# Fitting a helical minibinder to EphG

Water competes for every hydrogen bond on a protein surface, and a greasy patch rewards only a partner that matches its shape. This site on EphG, an epoxide hydrolase from Mycobacteriales, posed both problems, with methionines, leucines and a tryptophan lying beside lysines and exposed backbone.

The target sequence: MTSQTPIDIVTEFLDDLARGNVAAALDDLDEHIAYTNVSTPTVHGKRKVAKIFGGMDKLSWAGFNYRMVNVSSDGPVVLTERVDELRMGPVVMQFWVCGRFEVAEGRITVWRDYFDYFDMAKGLIRGLLAAVIPAVQKPLPAKAVAG

The starting minibinder, 76 residues long: GLTAKQALAMMKAALDAAQETKKANGGKPDKVAQKFVVLTFLEGLQYYAAAPDATDEDDARYQELIDELQEVYKDF

Structure prediction before any mutation:
Amino acid sequence: MTSQTPIDIVTEFLDDLARGNVAAALDDLDEHIAYTNVSTPTVHGKRKVAKIFGGMDKLSWAGFNYRMVNVSSDGPVVLTERVDELRMGPVVMQFWVCGRFEVAEGRITVWRDYFDYFDMAKGLIRGLLAAVIPAVQKPLPAKAVAG
Amino acid sequence: GLTAKQALAMMKAALDAAQETKKANGGKPDKVAQKFVVLTFLEGLQYYAAAPDATDEDDARYQELIDELQEVYKDF
């Protein structure tokens, strides 16, 4: 059995989401997880988080992926620097995210993502421009295909 | 934050816009306009999940809205 460091748990969680395996991803979450995207209210509880990702999982034309740029931990706290990607049909939106996680007893208890709305707007604009100017289009990441 | 019903109203409004832009585009999705509509819908979903007052009836309505969004763009 390999050890389950906090970094390993967070990375497995994000990889499961990127793979589209929502059931596996939810298994990494604590029943009382606090999930926050900064500027929006905290979602409390695994059942409520499951509504978000279970709902998104029904959208066959949508997907999530990410690229880990940096990751570190201090005990149970994991800090990630990522570029996240949302696919909506042929349009891909990419944006920078710093995420703070807390892990206790092998499960994620806190997930708080910080991102700049201006950076998200630029990612949306680039994705829309790529629909008419192919040279600005970035390839979709292949990271989560193994599912 | 929003109440569950306010979040559902936001999601419904995005769906109505999706259907109106599809109608205006000869029955086919407009790829540019519909990305803004989808993002608005997904934001409503996040507010819905955070709402403290969702009932079973609200959850049933939420599922209907998700199913409609999937159907509007399944050929995307």

All structures were modelled, and computation, rather than experiment, decided whether a substitution helped, hurt or maintained binding.

At the start, the binder's helix 2 covered much of the target's hydrophobic surface, including I52, M56, M88 and L124. Helix 3 ran along the target's K51, K58 and the loop bearing W61.

## Along the two contact helices

The first mutant changed K to L at position 35 in helix 2 and L to Y at position 69 in helix 3. The lysine had rested against target V91 and L128, the leucine against target L59 and W61. Predicted binding was far weaker, and the start remained the running best. L35 added target M88 and L124, but Y69 lost W61. Poor accommodation of the tyrosine may have outweighed the extra hydrophobic contact, though the substitutions were not separated.

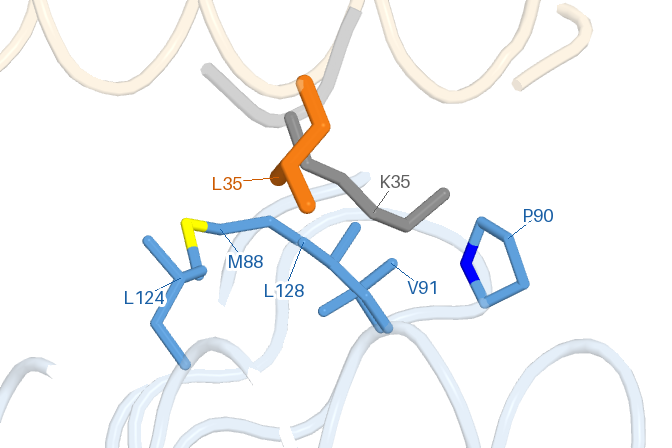
K to L at position 35 near target M88, V91, L124 and L128, with the old side chain gray, the new one orange and target residues blue. These views use one predicted model apiece and draw its polar contacts as dashes; only those that persist from model to model count as bonds in the text.

Next came L to M at position 45, where helix 2 touched target I52, and L to F at position 69, beside target L59 and W61. The modelled interface improved greatly, making this the running best. M45 reached target G55 and M56 as well as I52, F69 kept the leucine's partners, and binder Q34 gained a hydrogen bond to the backbone of target M88. Methionine's flexible reach offered a plausible explanation, but this pair alone could not assign the credit.

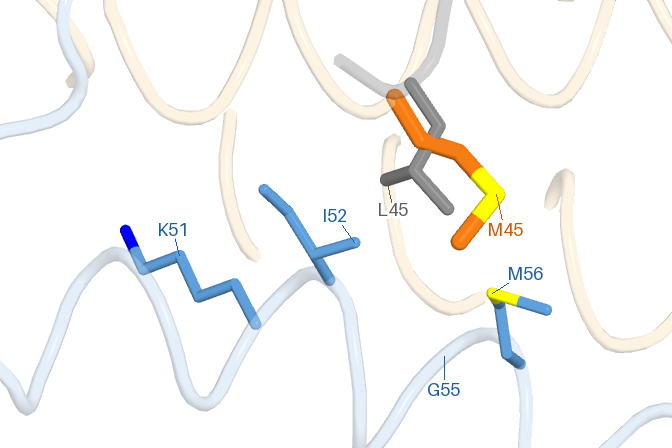
L to M at position 45, with target I52, G55 and M56.

Another mutant combined V to I at position 38, against target W61 and M88, with A to D at position 51, a loop residue grazing target K48. It ranked about level with the running best and was set aside. I38 kept the same neighbours. D51 made a backbone hydrogen bond to K48, while binder Q34 lost its own bond, perhaps an even trade.

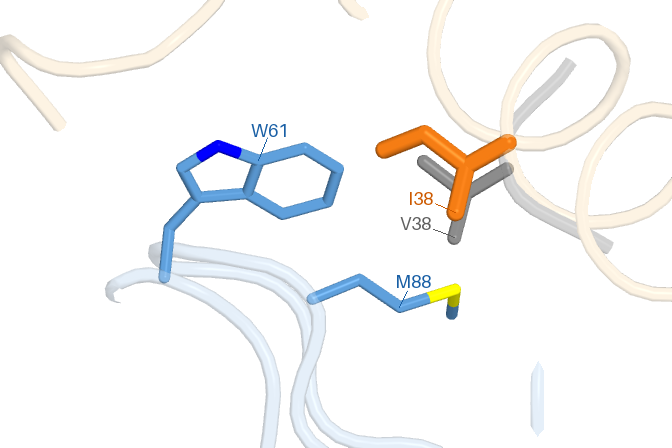
V to I at position 38, beside target W61 and M88.

Binder L42 leaned on target M56, and D59 in helix 3 formed a salt bridge with target K51. Changing L to V at position 42 and D to S at position 59 was predicted to diminish binding sharply, so neither was kept. Both shorter side chains scarcely reached their partners. Lost hydrophobic contact, lost charge pairing or both could have been responsible.

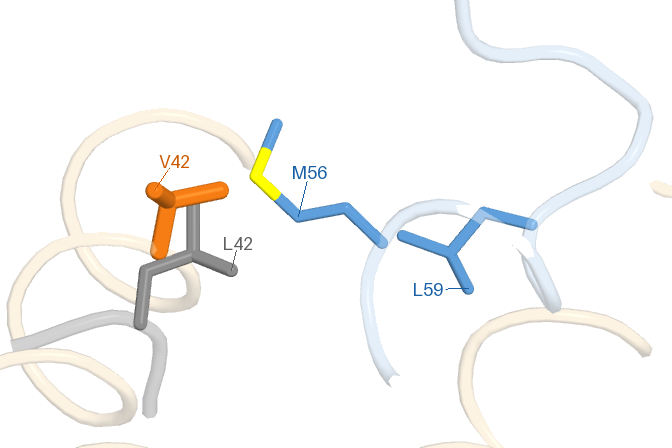
L to V at position 42, near target M56 and L59.

In the running best, binder K35 lay against target V91, L124 and L128. With K to H at position 35, predicted binding was essentially unchanged, and lysine stayed. Histidine retained those partners, touched target M88 and hydrogen-bonded to its backbone. Binder Q34 lost its bond to that same residue, so one interaction may simply have replaced another.

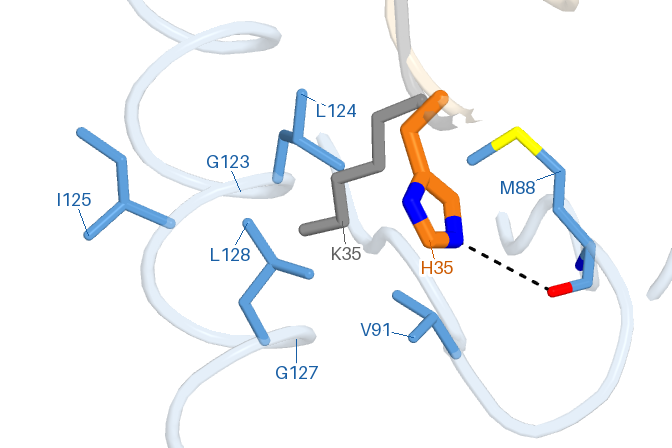
K to H at position 35, among target M88, V91, L124 and L128.

The following mutant carried L to I at position 39, which had touched target M93 and L124, and M to I at position 45, which had spanned target I52, G55 and M56. It ranked worse and was dropped. I39 held only M93, I45 held only I52, and binder Y62 no longer rested against target K51. Isoleucine branches close to the backbone, which probably limited its reach from this helix.

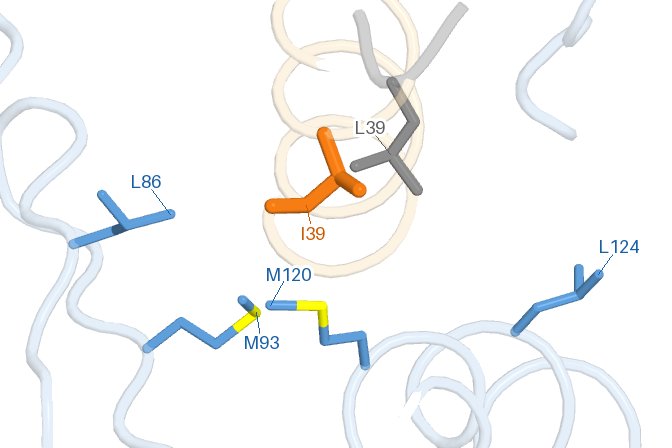
L to I at position 39, with target L86, M93, M120 and L124.

## Around the target's M56, W61 and M88

Binder L42 and F69 faced target M56 and the L59–W61 loop, respectively. After L to R at position 42 and F to K at position 69, the design was far less likely to bind, by the model, and the running best stood. The mutant could not be placed reliably, leaving its contacts unknown. Burying positive charges against hydrophobic residues, close to target lysines, was a likely cost.

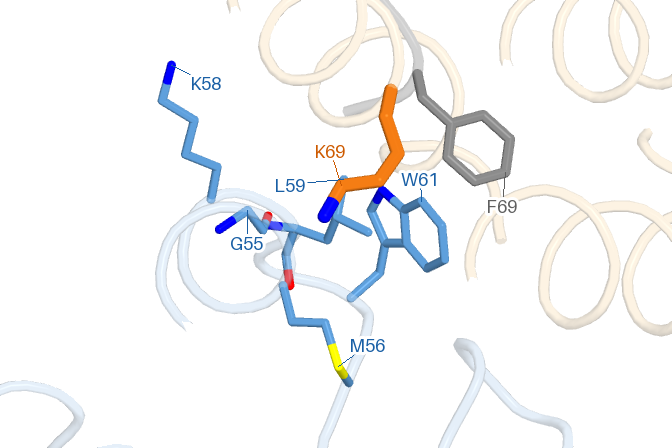
F to K at position 69, with the mutant laid onto the earlier design's pose near target K58, L59 and W61.

Then came Q to M at position 34, replacing the helix 2 glutamine that hydrogen-bonded to the backbone of target M88. Predicted binding was stronger, and this became the running best. M34 settled against target W61 and M88, although binder F76 lost contact with W61 and G89. Covering nonpolar surface was apparently worth more here than a hydrogen bond that water could also supply.

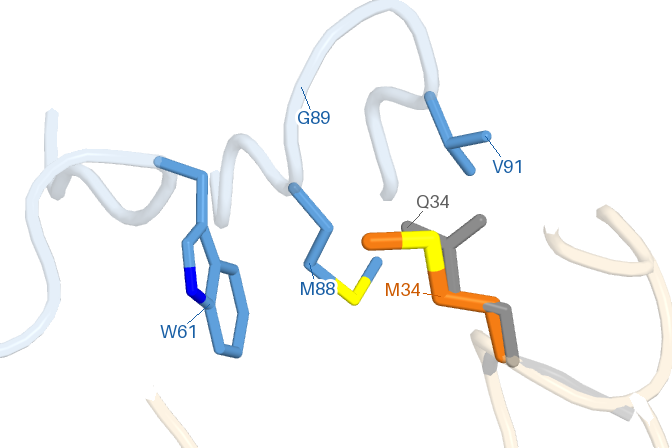
Q to M at position 34, with the old binder laid onto the new pose beside target W61, M88 and G89.

On helix 3, I66 nestled against target G55 and K58. The mutant with I to Y at position 66 ranked far worse and was discarded. No trustworthy arrangement of the complex emerged. Glycine lets a neighbouring helix approach closely, so the large aromatic ring may have lacked room.

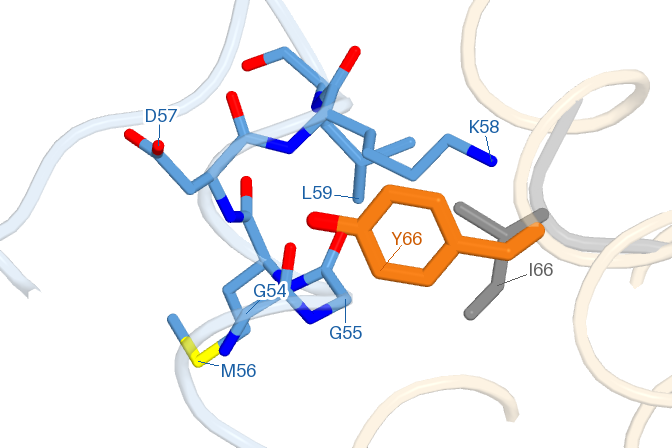
I to Y at position 66, with the mutant superimposed on the earlier design's pose by target G55, K58 and L59.

Changing F to L at position 69 restored the starting residue where the ring had touched target L59 and W61. Predicted binding held steady, and the running best kept phenylalanine. Leucine reached both partners too, suggesting that either side chain sufficed and that M45 had supplied the earlier gain.

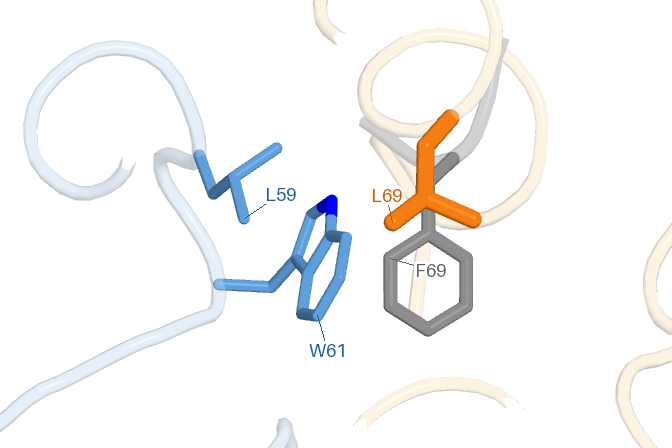
F to L at position 69, facing target L59 and W61.

## The patch at the target's V91, L124 and L128

The next mutant paired K to P at position 35, where lysine now touched only target V91, with F to L at position 69, against target L59 and W61. The pair was predicted to boost binding, and both entered the running best. P35 contacted target M88, V91, L124 and L128, while L69 kept only W61. Nearby, binder M34 gained target G89, and binder F36 gained L128. Because the leucine alone had been neutral, proline probably supplied the benefit. Its compact ring could fit this hydrophobic patch, and helices tolerate proline best near their beginning, where this one sat.

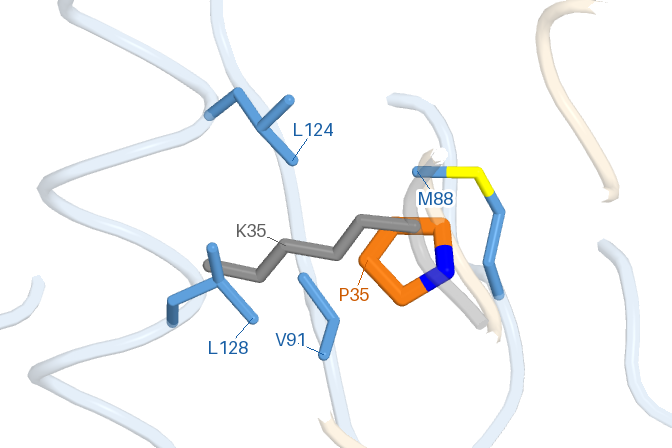
K to P at position 35, with the old binder laid onto the new pose among target M88, V91, L124 and L128.

Next door, F to L at position 36 removed a ring lying against target L124 and L128. The mutant was about as likely to bind, by the model, and was not adopted. L36 made no lasting target contact, implying that the ring's contacts had contributed little.

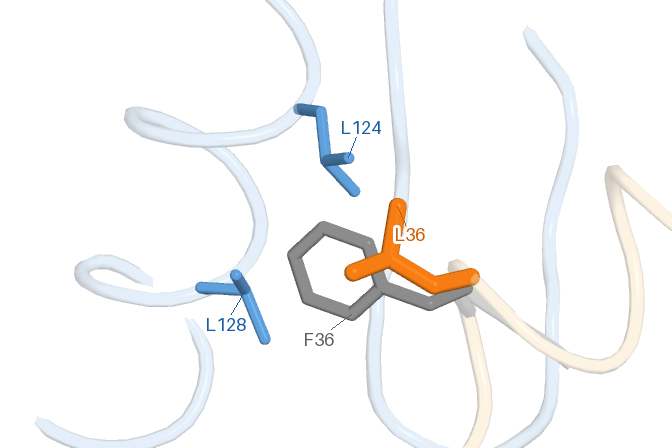
F to L at position 36, near target L124 and L128.

## The target's loops and polar contacts

On helix 3, R to D at position 61 was joined by Q to E at position 70. The arginine had no persistent target partner, whereas the glutamine touched target L59 and hydrogen-bonded to S60 and W61. The ranking hardly moved, and the running best was retained. Binder D61 also stayed clear of the target, and E70 preserved the hydrogen bonds, presumably because glutamate can accept them much as glutamine does.

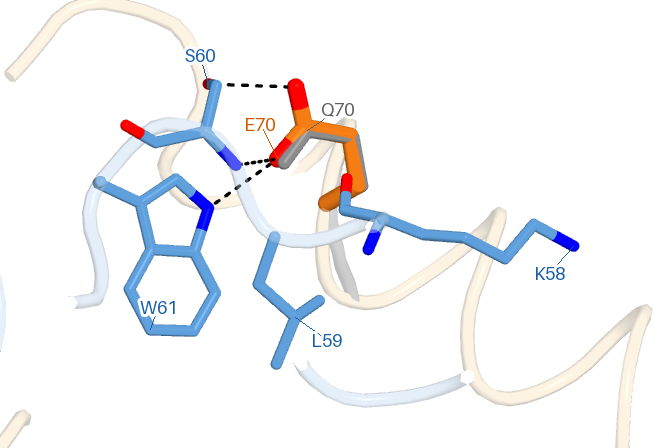
Q to E at position 70, alongside target L59, S60 and W61.

A further mutant changed F to V at position 36, against target L124 and L128, and F to E at position 76, the binder's terminal residue, against target G89 and P90. Predicted binding stayed about the same, and neither was carried forward. V36 had no stable contact, E76 only brushed the target, and binder M34 lost target M88 and G89. The contacts did not explain why these losses cost so little.

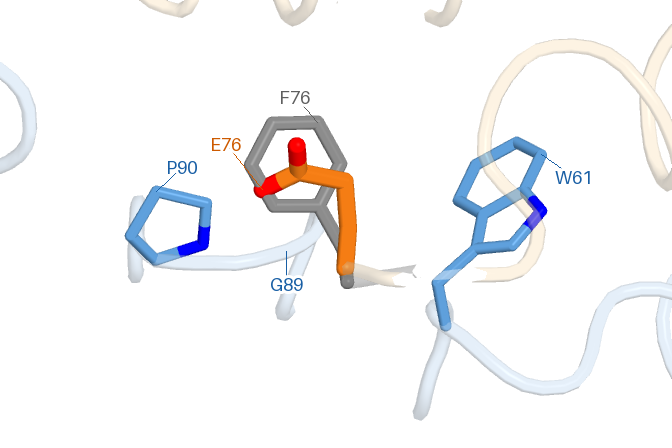
F to E at position 76, by target W61, G89 and P90.

Binder Y62 lay along target K51 and hydrogen-bonded to its backbone, while binder Q70 engaged target L59, S60 and W61. With Y to Q at position 62 and Q to K at position 70, the modelled interface deteriorated severely, and both were rejected. Q62 merely grazed K51. K70 kept L59 and bonded to the backbone of target G55, but abandoned S60 and W61. Binder L42, M45 and A51 also lost contacts, suggesting that one or both substitutions had unsettled the wider interface.

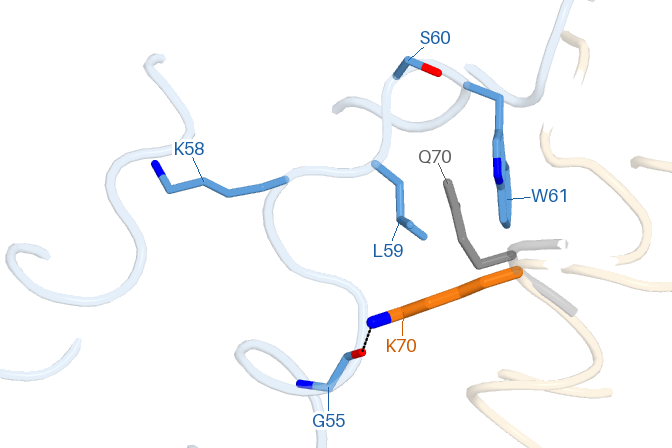
Q to K at position 70, with target G55, L59, S60 and W61.

On helix 2, E to N at position 43 replaced a residue that skimmed target T40 and Y117. This mutant ranked much like the running best, which stayed in place. N43 only brushed T40, so the position seemed too peripheral for its charge to matter.

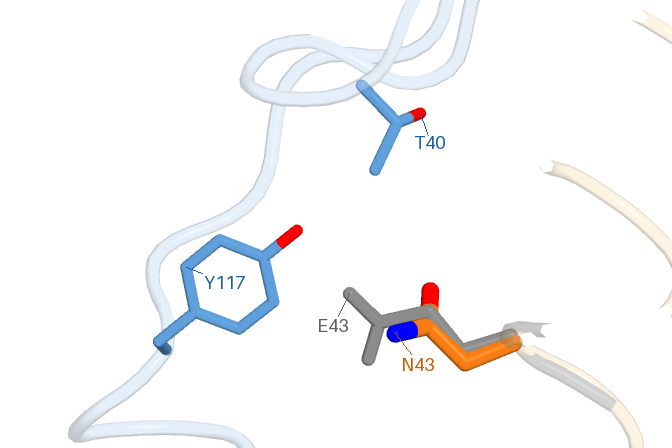
E to N at position 43, near target T40 and Y117.

## The whole interface

The overall best carried Q to M at position 34, K to P at position 35 and L to M at position 45, with position 69 back at leucine. It ranked far better than the start, and its interface was predicted with confidence.

Its sequence: GLTAKQALAMMKAALDAAQETKKANGGKPDKVAMPFVVLTFLEGMQYYAAAPDATDEDDARYQELIDELQEVYKDF

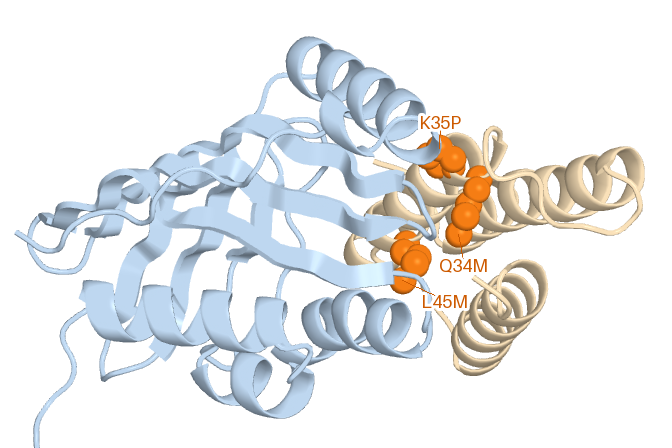
The final complex, with the target pale blue, the binder pale orange and side chains differing from the start as orange spheres.

The predictions favored a carefully shaped hydrophobic face on binder helix 2: methionine at 34 against target W61 and M88, proline at 35 against target M88, V91, L124 and L128, and methionine at 45 over target I52 and G55, with leucines retained at 39 and 42. On helix 3, they favored isoleucine at 66, leucine or phenylalanine at 69, and glutamine or glutamate at 70 for hydrogen bonds to target S60 and W61. Binder D59 and Y62 remained paired with target K51, and binder Q63 and D67 with target K58. Binder positions 36, 38, 43, 51, 61 and 76 tolerated the substitutions tried.

The clearest substitution to avoid was tyrosine at binder position 66. On evidence from paired substitutions, the predictions also disfavored branching near the backbone at 39, 42 and 45, positive charge at 42, 69 and 70, tyrosine at 69, and shortening the side chains that held target K51.